# Tuning a minibinder against an Avibacterium YadA-like protein

The surface this binder covers is a run of beta strands, patterned with glycine, valine and leucine, with a tyrosine and a few charged residues toward one side. It belongs to a YadA-like family protein from Avibacterium, and the sequence here may be just one domain of it.

Target: MKDTDVTNLGQVKSMISGSESRLNSKIDKTDRKLRAGVAGATAIASIPQATMPGRGLVGLGVASYGGQNAVAVGYSRISDNNKVIIKLNAGTNSQGDYSVGAGIGYQW

The starting minibinder has 67 residues: SNEPLTVILPAKGKSPEMIKAMVNATKSMLRIIKKLGIKVDELPLETDLPKKDAEKIKKEFKEILNQ

Computed backbone of the complex, before any changes:
Amino acid sequence: MKDTDVTNLGQVKSMISGSESRLNSKIDKTDRKLRAGVAGATAIASIPQATMPGRGLVGLGVASYGGQNAVAVGYSRISDNNKVIIKLNAGTNSQGDYSVGAGIGYQW
Amino acid sequence: SNEPLTVILPAKGKSPEMIKAMVNATKSMLRIIKKLGIKVDELPLETDLPKKDAEKIKKEFKEILNQ
């Protein structure tokens, strides 16, 4: 059966209103999730780093952005010869999303 | 080689909910550290939590690394 049935004006208005409501809800949710993502990245950026050769450190970062919050935790270590730095980070935010990151550096 | 792993947990000015989130996040990282095979000989805890709370949390952290 083709969609040849005539739909009255009330049915069309109802379909459009329903689609707009769903789209607006998705936009609002996406906005909140993206703001929470920024908070998460900021929290990771705020984690203190190990500063002593041959030692490891677990630190924490917290952040807010656009009404969203995040907490992040990081592990860092400096090699015994003070040349290699590693990092491993993870964060969560008020929208329930997670982020992870890792890094390696060389210093002389 | 095995080295001390310092945990820094600043609690001043944080809500109880934020402190709980910070403790849980630390536990999750310690589980990852253990899963990666990183051996931890000492676990110094730098925190401004009350002494009883700090000792309880340090004990919980050590248990994670010993599992």

In the starting model, the binder's first strand pairs with the target's backbone at G56 and V58, while its first helix lies across the target's L60, V62, V73 and Y75. All structures and binding effects here are computed rather than measured, so they may be mistaken.

Each variant makes one substitution in the binder and is compared with the current lead, the best design so far.

## E3R

Q: What does reversing a charge in the binder's N-terminal loop do?

A: E3R is predicted to be neutral. The glutamate rests against the target's G54, close to the like charge of D80, whereas arginine forms a salt bridge with D80. That looks like better chemistry, but an ion pair on a flexible, probably wet edge may be worth little. The starting design remains the current lead.

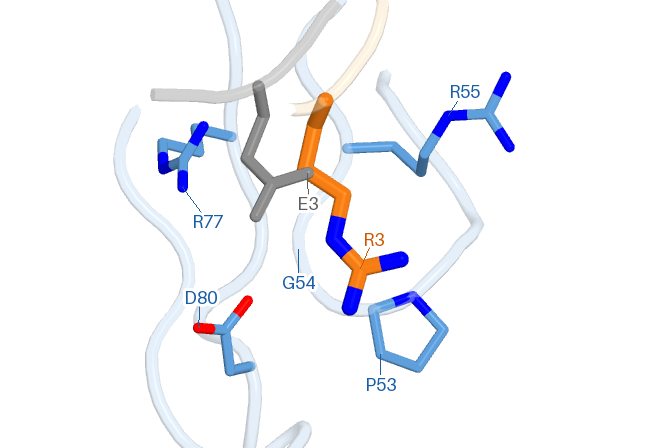
E3R near the target's G54, R55, R77 and D80, with the old side chain in gray, the new one in orange and target residues in blue. These views use one predicted model apiece and draw its polar contacts as dashes; only those that persist from model to model count as bonds in the text.

## V7I

Q: What happens when a valine in the binder's first strand gains one carbon?

A: V7I is predicted to be deleterious. Valine only grazes the target's V58, and with isoleucine the binder can no longer be placed reliably. Both residues suit strands, and such a faint contact does not explain the loss. V7 stays.

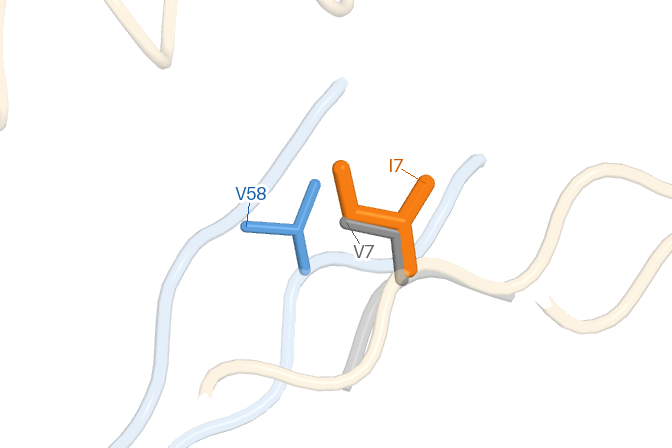
V7I beside the target's V58.

## I32K

Q: How does lysine compare with isoleucine at position 32 of the binder's helix?

A: The prediction for I32K is deleterious. Isoleucine lightly brushes the target's L88, while the lysine variant has no dependable binding geometry. A charge may be unwelcome beside this nonpolar patch, even where direct contact is slight. The current lead keeps I32.

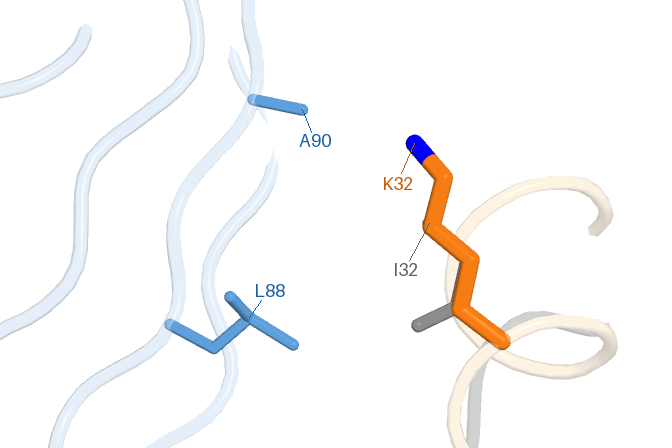
I32K with the target's L88 and A90.

## M22L

Q: What comes of trading one hydrophobic residue for another in the binder's helix?

A: M22L is predicted to be deleterious. Methionine lies against the target's L60, and with leucine the position of the binder becomes uncertain. Leucine is branched and shorter, so the contact may depend on methionine's reach and flexibility. The substitution is dropped.

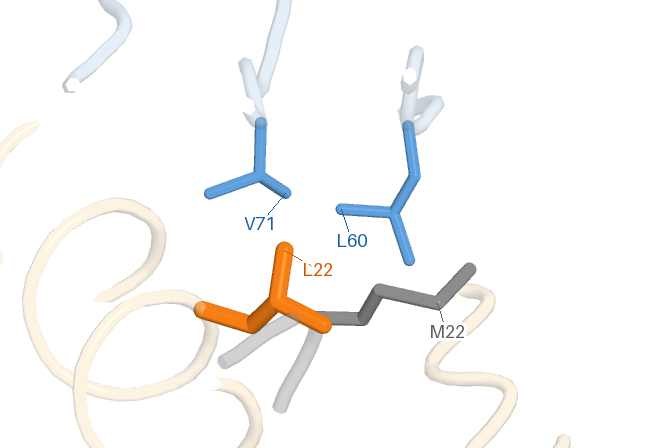
M22L near the target's L60 and V71.

## M22E

Q: And what about glutamate at the same position?

A: M22E is also expected to be deleterious. It replaces the nonpolar partner of the target's L60 with a carboxylate, which is costly to shield from water, and no convincing complex emerges. Taken with the leucine result, this suggests that both shape and nonpolar character matter. M22 stays.

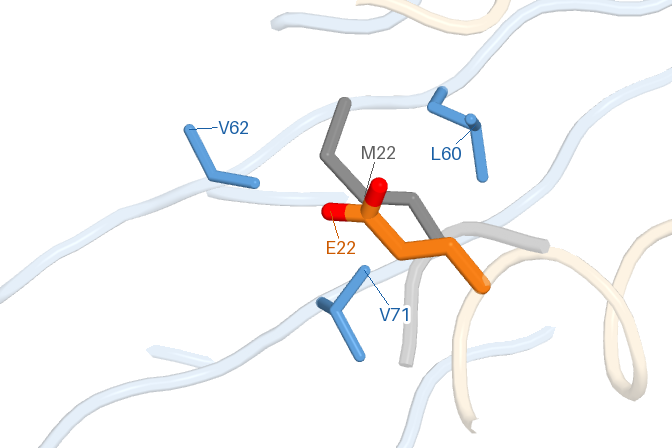
M22E among the target's L60, V62 and V71.

## L36Q

Q: What is the effect of a polar amide late in the binder's helix?

A: L36Q is predicted to be deleterious and is set aside. Leucine makes only glancing contact with the target's L88, yet glutamine leaves the docking in doubt. The leucine may supply nonpolar cover at the rim of the interface or support the binder's own fold.

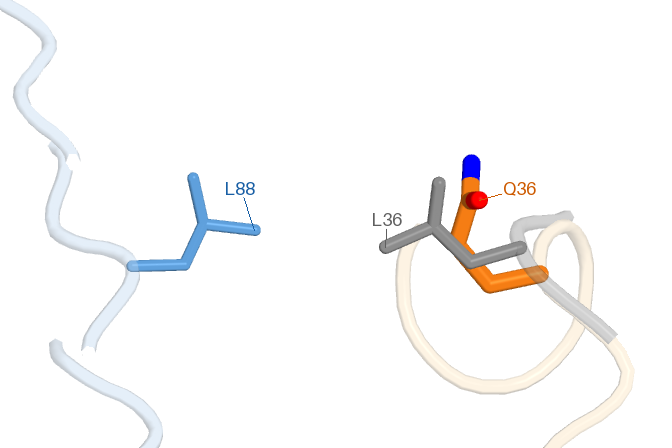
L36Q next to the target's L88.

## M29G

Q: What follows from removing the side chain at binder position 29?

A: M29G is predicted to be strongly deleterious. Methionine spans the target's V58, V73, G74 and Y75, and without it the model finds no trustworthy placement. Glycine probably leaves a hole in the middle of the interface, and its flexible backbone tends to weaken helices too. M29 is retained.

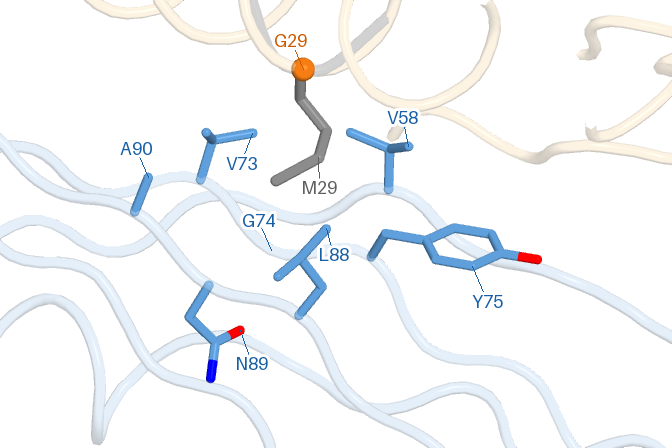
M29G laid onto the earlier design's pose, with target residues including V58, V73, G74, Y75 and L88.

## A21P

Q: How does the binder's helix respond to proline at position 21?

A: A strongly deleterious effect is predicted for A21P. Alanine scarcely reaches the target's V71, so there is little contact to lose, but the variant has no reliable bound arrangement. Proline lacks the backbone NH needed for helical hydrogen bonding and probably distorts the helix. The current lead is unchanged.

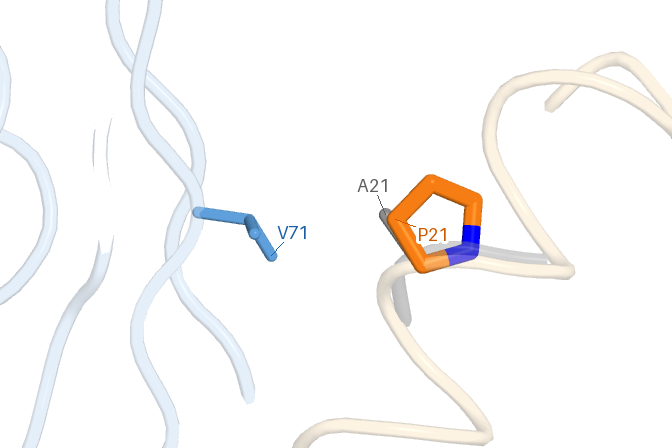
A21P laid onto the earlier design's pose, beside the target's V71.

## I8F

Q: What does an aromatic ring do at position 8 of the binder's strand?

A: I8F is predicted to be deleterious. Isoleucine leans on the target's L57, and its backbone hydrogen-bonds to V58. With phenylalanine, the binder's placement is unresolved. A bulky, rigid ring may fit poorly beside the paired strands, and it is not carried forward.

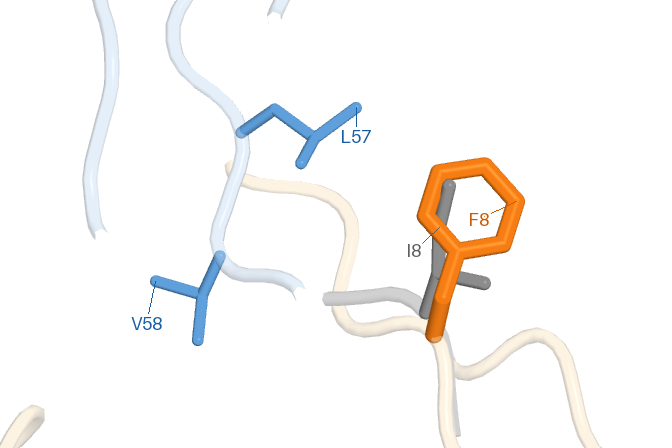
I8F alongside the target's L57 and V58.

## L36E

Q: How does an acidic residue fare at binder position 36?

A: L36E comes out as deleterious in the prediction. As with glutamine, the light touch on the target's L88 gives way to an uncertain complex. Since the uncharged and charged replacements both lose ground, the likely common cause is the loss of leucine's hydrophobic side chain. The starting design is still the current lead.

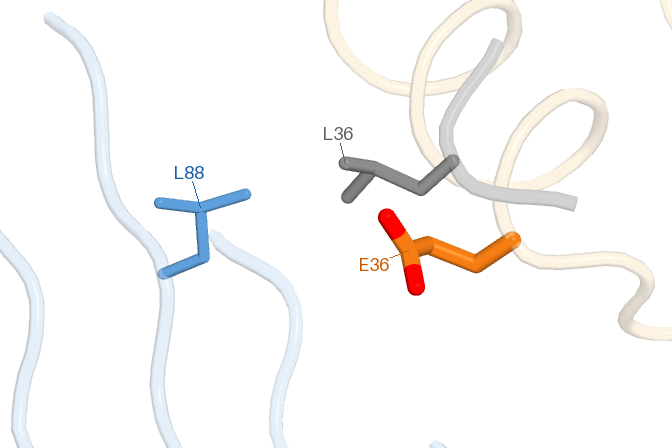
L36E next to the target's L88.

## A25M

Q: What happens when a small residue in the binder's helix becomes a long one?

A: A25M is predicted to be beneficial. Alanine contacts only the target's V73, whereas methionine stretches across V71, A72 and V73. The binder's M18 also picks up a contact with V71. A flexible, nonpolar chain seems well suited to filling the space over these small hydrophobic residues. This variant becomes the current lead.

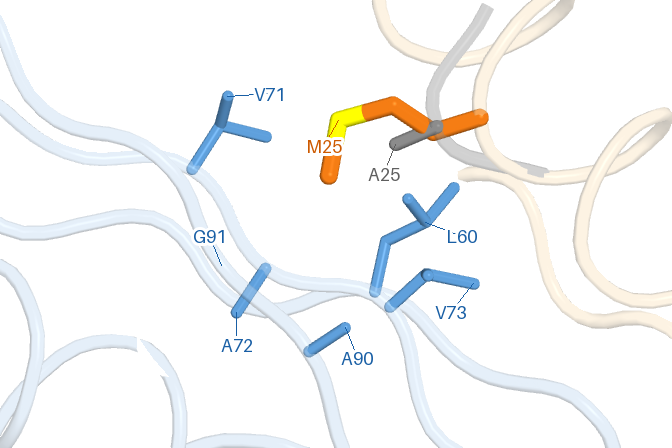
A25M with target residues including L60, V71, A72 and V73.

## I8Q

Q: With M25 in place, what does glutamine do at binder position 8?

A: I8Q is predicted to be strongly beneficial. Glutamine keeps both of isoleucine's interactions, the side-chain contact with the target's L57 and the backbone hydrogen bond to V58. The binder's T6 now also rests on L57.

That small change in contacts does not account for so large a gain. One possibility, consistent with the phenylalanine result, is that this site prefers a slender, flexible chain whose polar tip can face water. The current lead now carries A25M + I8Q.

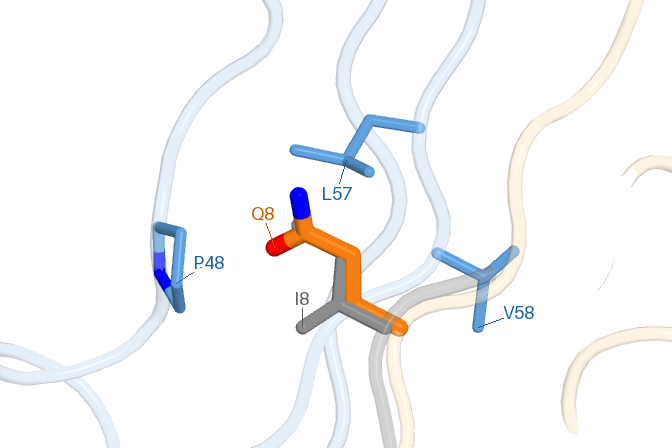
I8Q with the target's P48, L57 and V58.

## M18K

Q: What does a positive charge do early in the binder's helix?

A: M18K is predicted to be deleterious. Methionine sits against the target's V71, while lysine makes no lasting contact with the target. The binder's L9 also loses the target's L60, and M25 loses T92. Giving up a nonpolar contact may loosen the seating of the helix, so M18 stays.

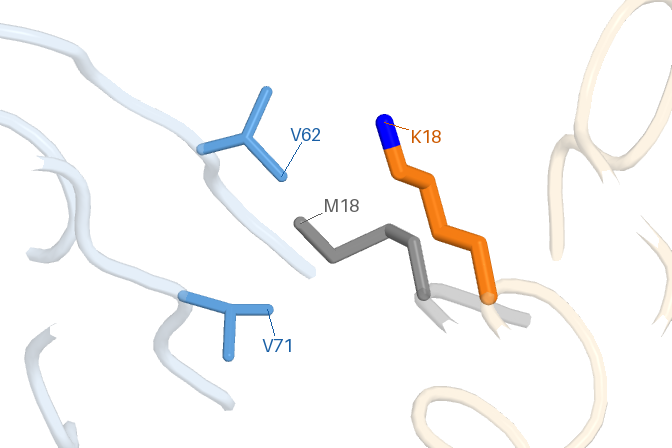
M18K near the target's V62 and V71.

## A21K

Q: And how does lysine behave one helical turn along, at position 21?

A: For A21K, the predicted effect is beneficial. Alanine has no persistent target contact in the current lead, but lysine reaches the target's V71. Its hydrocarbon stem can presumably cover the valine while the charge stays in water, and unlike proline it is comfortable in a helix.

The binder's L9 loses the target's L60 here too, so that loss alone is unlikely to explain the M18K result. The current lead becomes A25M + I8Q + A21K.

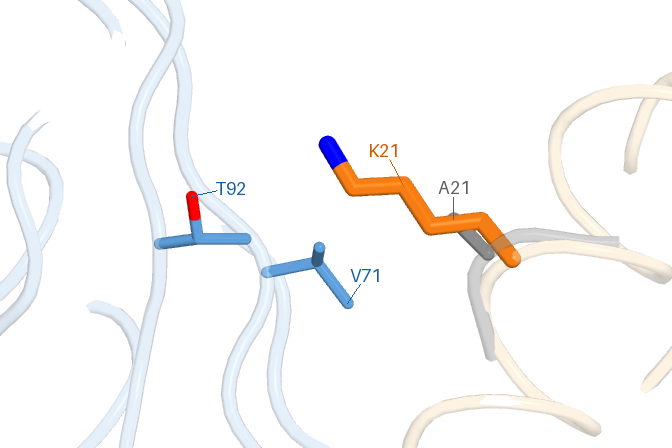
A21K with the target's V71 and T92.

## T6H

Q: What changes when histidine replaces threonine in the binder's strand?

A: T6H is predicted to be deleterious. Both residues make backbone hydrogen bonds to the target's G56 and V58. Histidine adds a hydrogen bond to R55 but gives up threonine's packing against L57. The new bond apparently does not repay the loss of that contact, or of threonine's strand-favoring branched shape. T6 is kept.

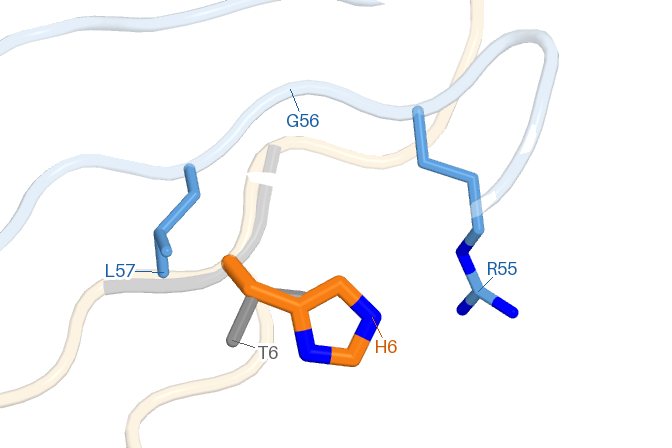
T6H beside the target's R55, G56 and L57.

## E3R revisited

Q: What does the charge reversal do in the current lead?

A: Once again, E3R is predicted to be neutral. Glutamate now only skims the target's R77, and arginine makes marginal contact with G54, R77 and D80, without the earlier salt bridge. This loop position seems to contribute little in either background, so E3 stays.

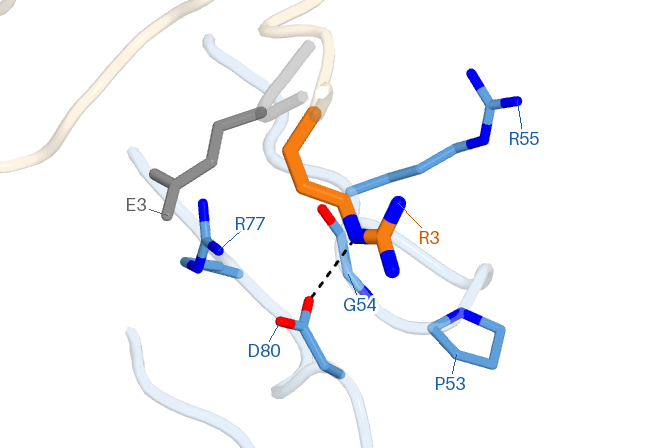
E3R near the target's G54, R55, R77 and D80.

## The resulting design

The best design overall is I8Q + A21K + A25M. It is predicted to bind far better than the starting design, and its interface is modelled with confidence.

Final sequence: SNEPLTVQLPAKGKSPEMIKKMVNMTKSMLRIIKKLGIKVDELPLETDLPKKDAEKIKKEFKEILNQ

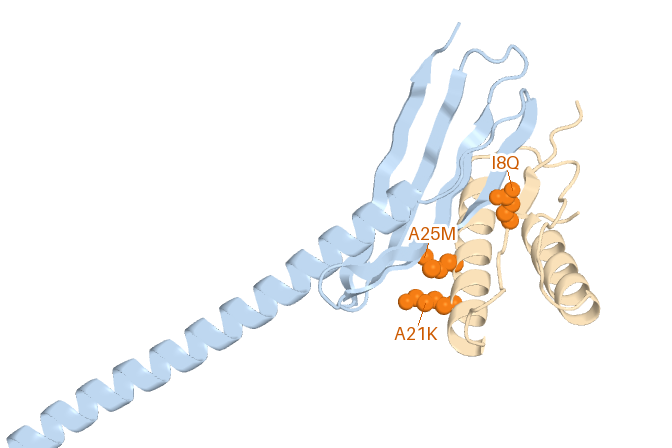
The whole final complex, with the target in pale blue, the binder in pale orange and the side chains that differ from the start as orange spheres.

## What this target wants from a binder

The predictions favor a strand paired with the target's backbone. The binder's P4 and T6 hydrogen-bond to the target's G56, and T6 and Q8 to V58, while L5 lies across G56, L57, V58 and Y75. Beside the target's L57, threonine is preferred to histidine at position 6, and glutamine to isoleucine at position 8.

On the helix, they favor long, flexible, nonpolar side chains. The binder's M22 covers the target's L60, M25 covers V71, A72, V73 and T92, and M29 covers V58, V73, G74, Y75 and L88. The binder's I33 and I38 close around the target's Y75, and at the rim, lysine at position 21 reaches V71.

The models argue against glycine at 29, proline at 21, phenylalanine at 8, isoleucine at 7 and leucine at 22. They also disfavor the polar or charged replacements tried at 18, 22, 32 and 36, even where the original contact is faint. Added polar bonds to the target's R55 or D80 bring no predicted gain, whereas fuller cover of the nonpolar patch from V71 to V73 does.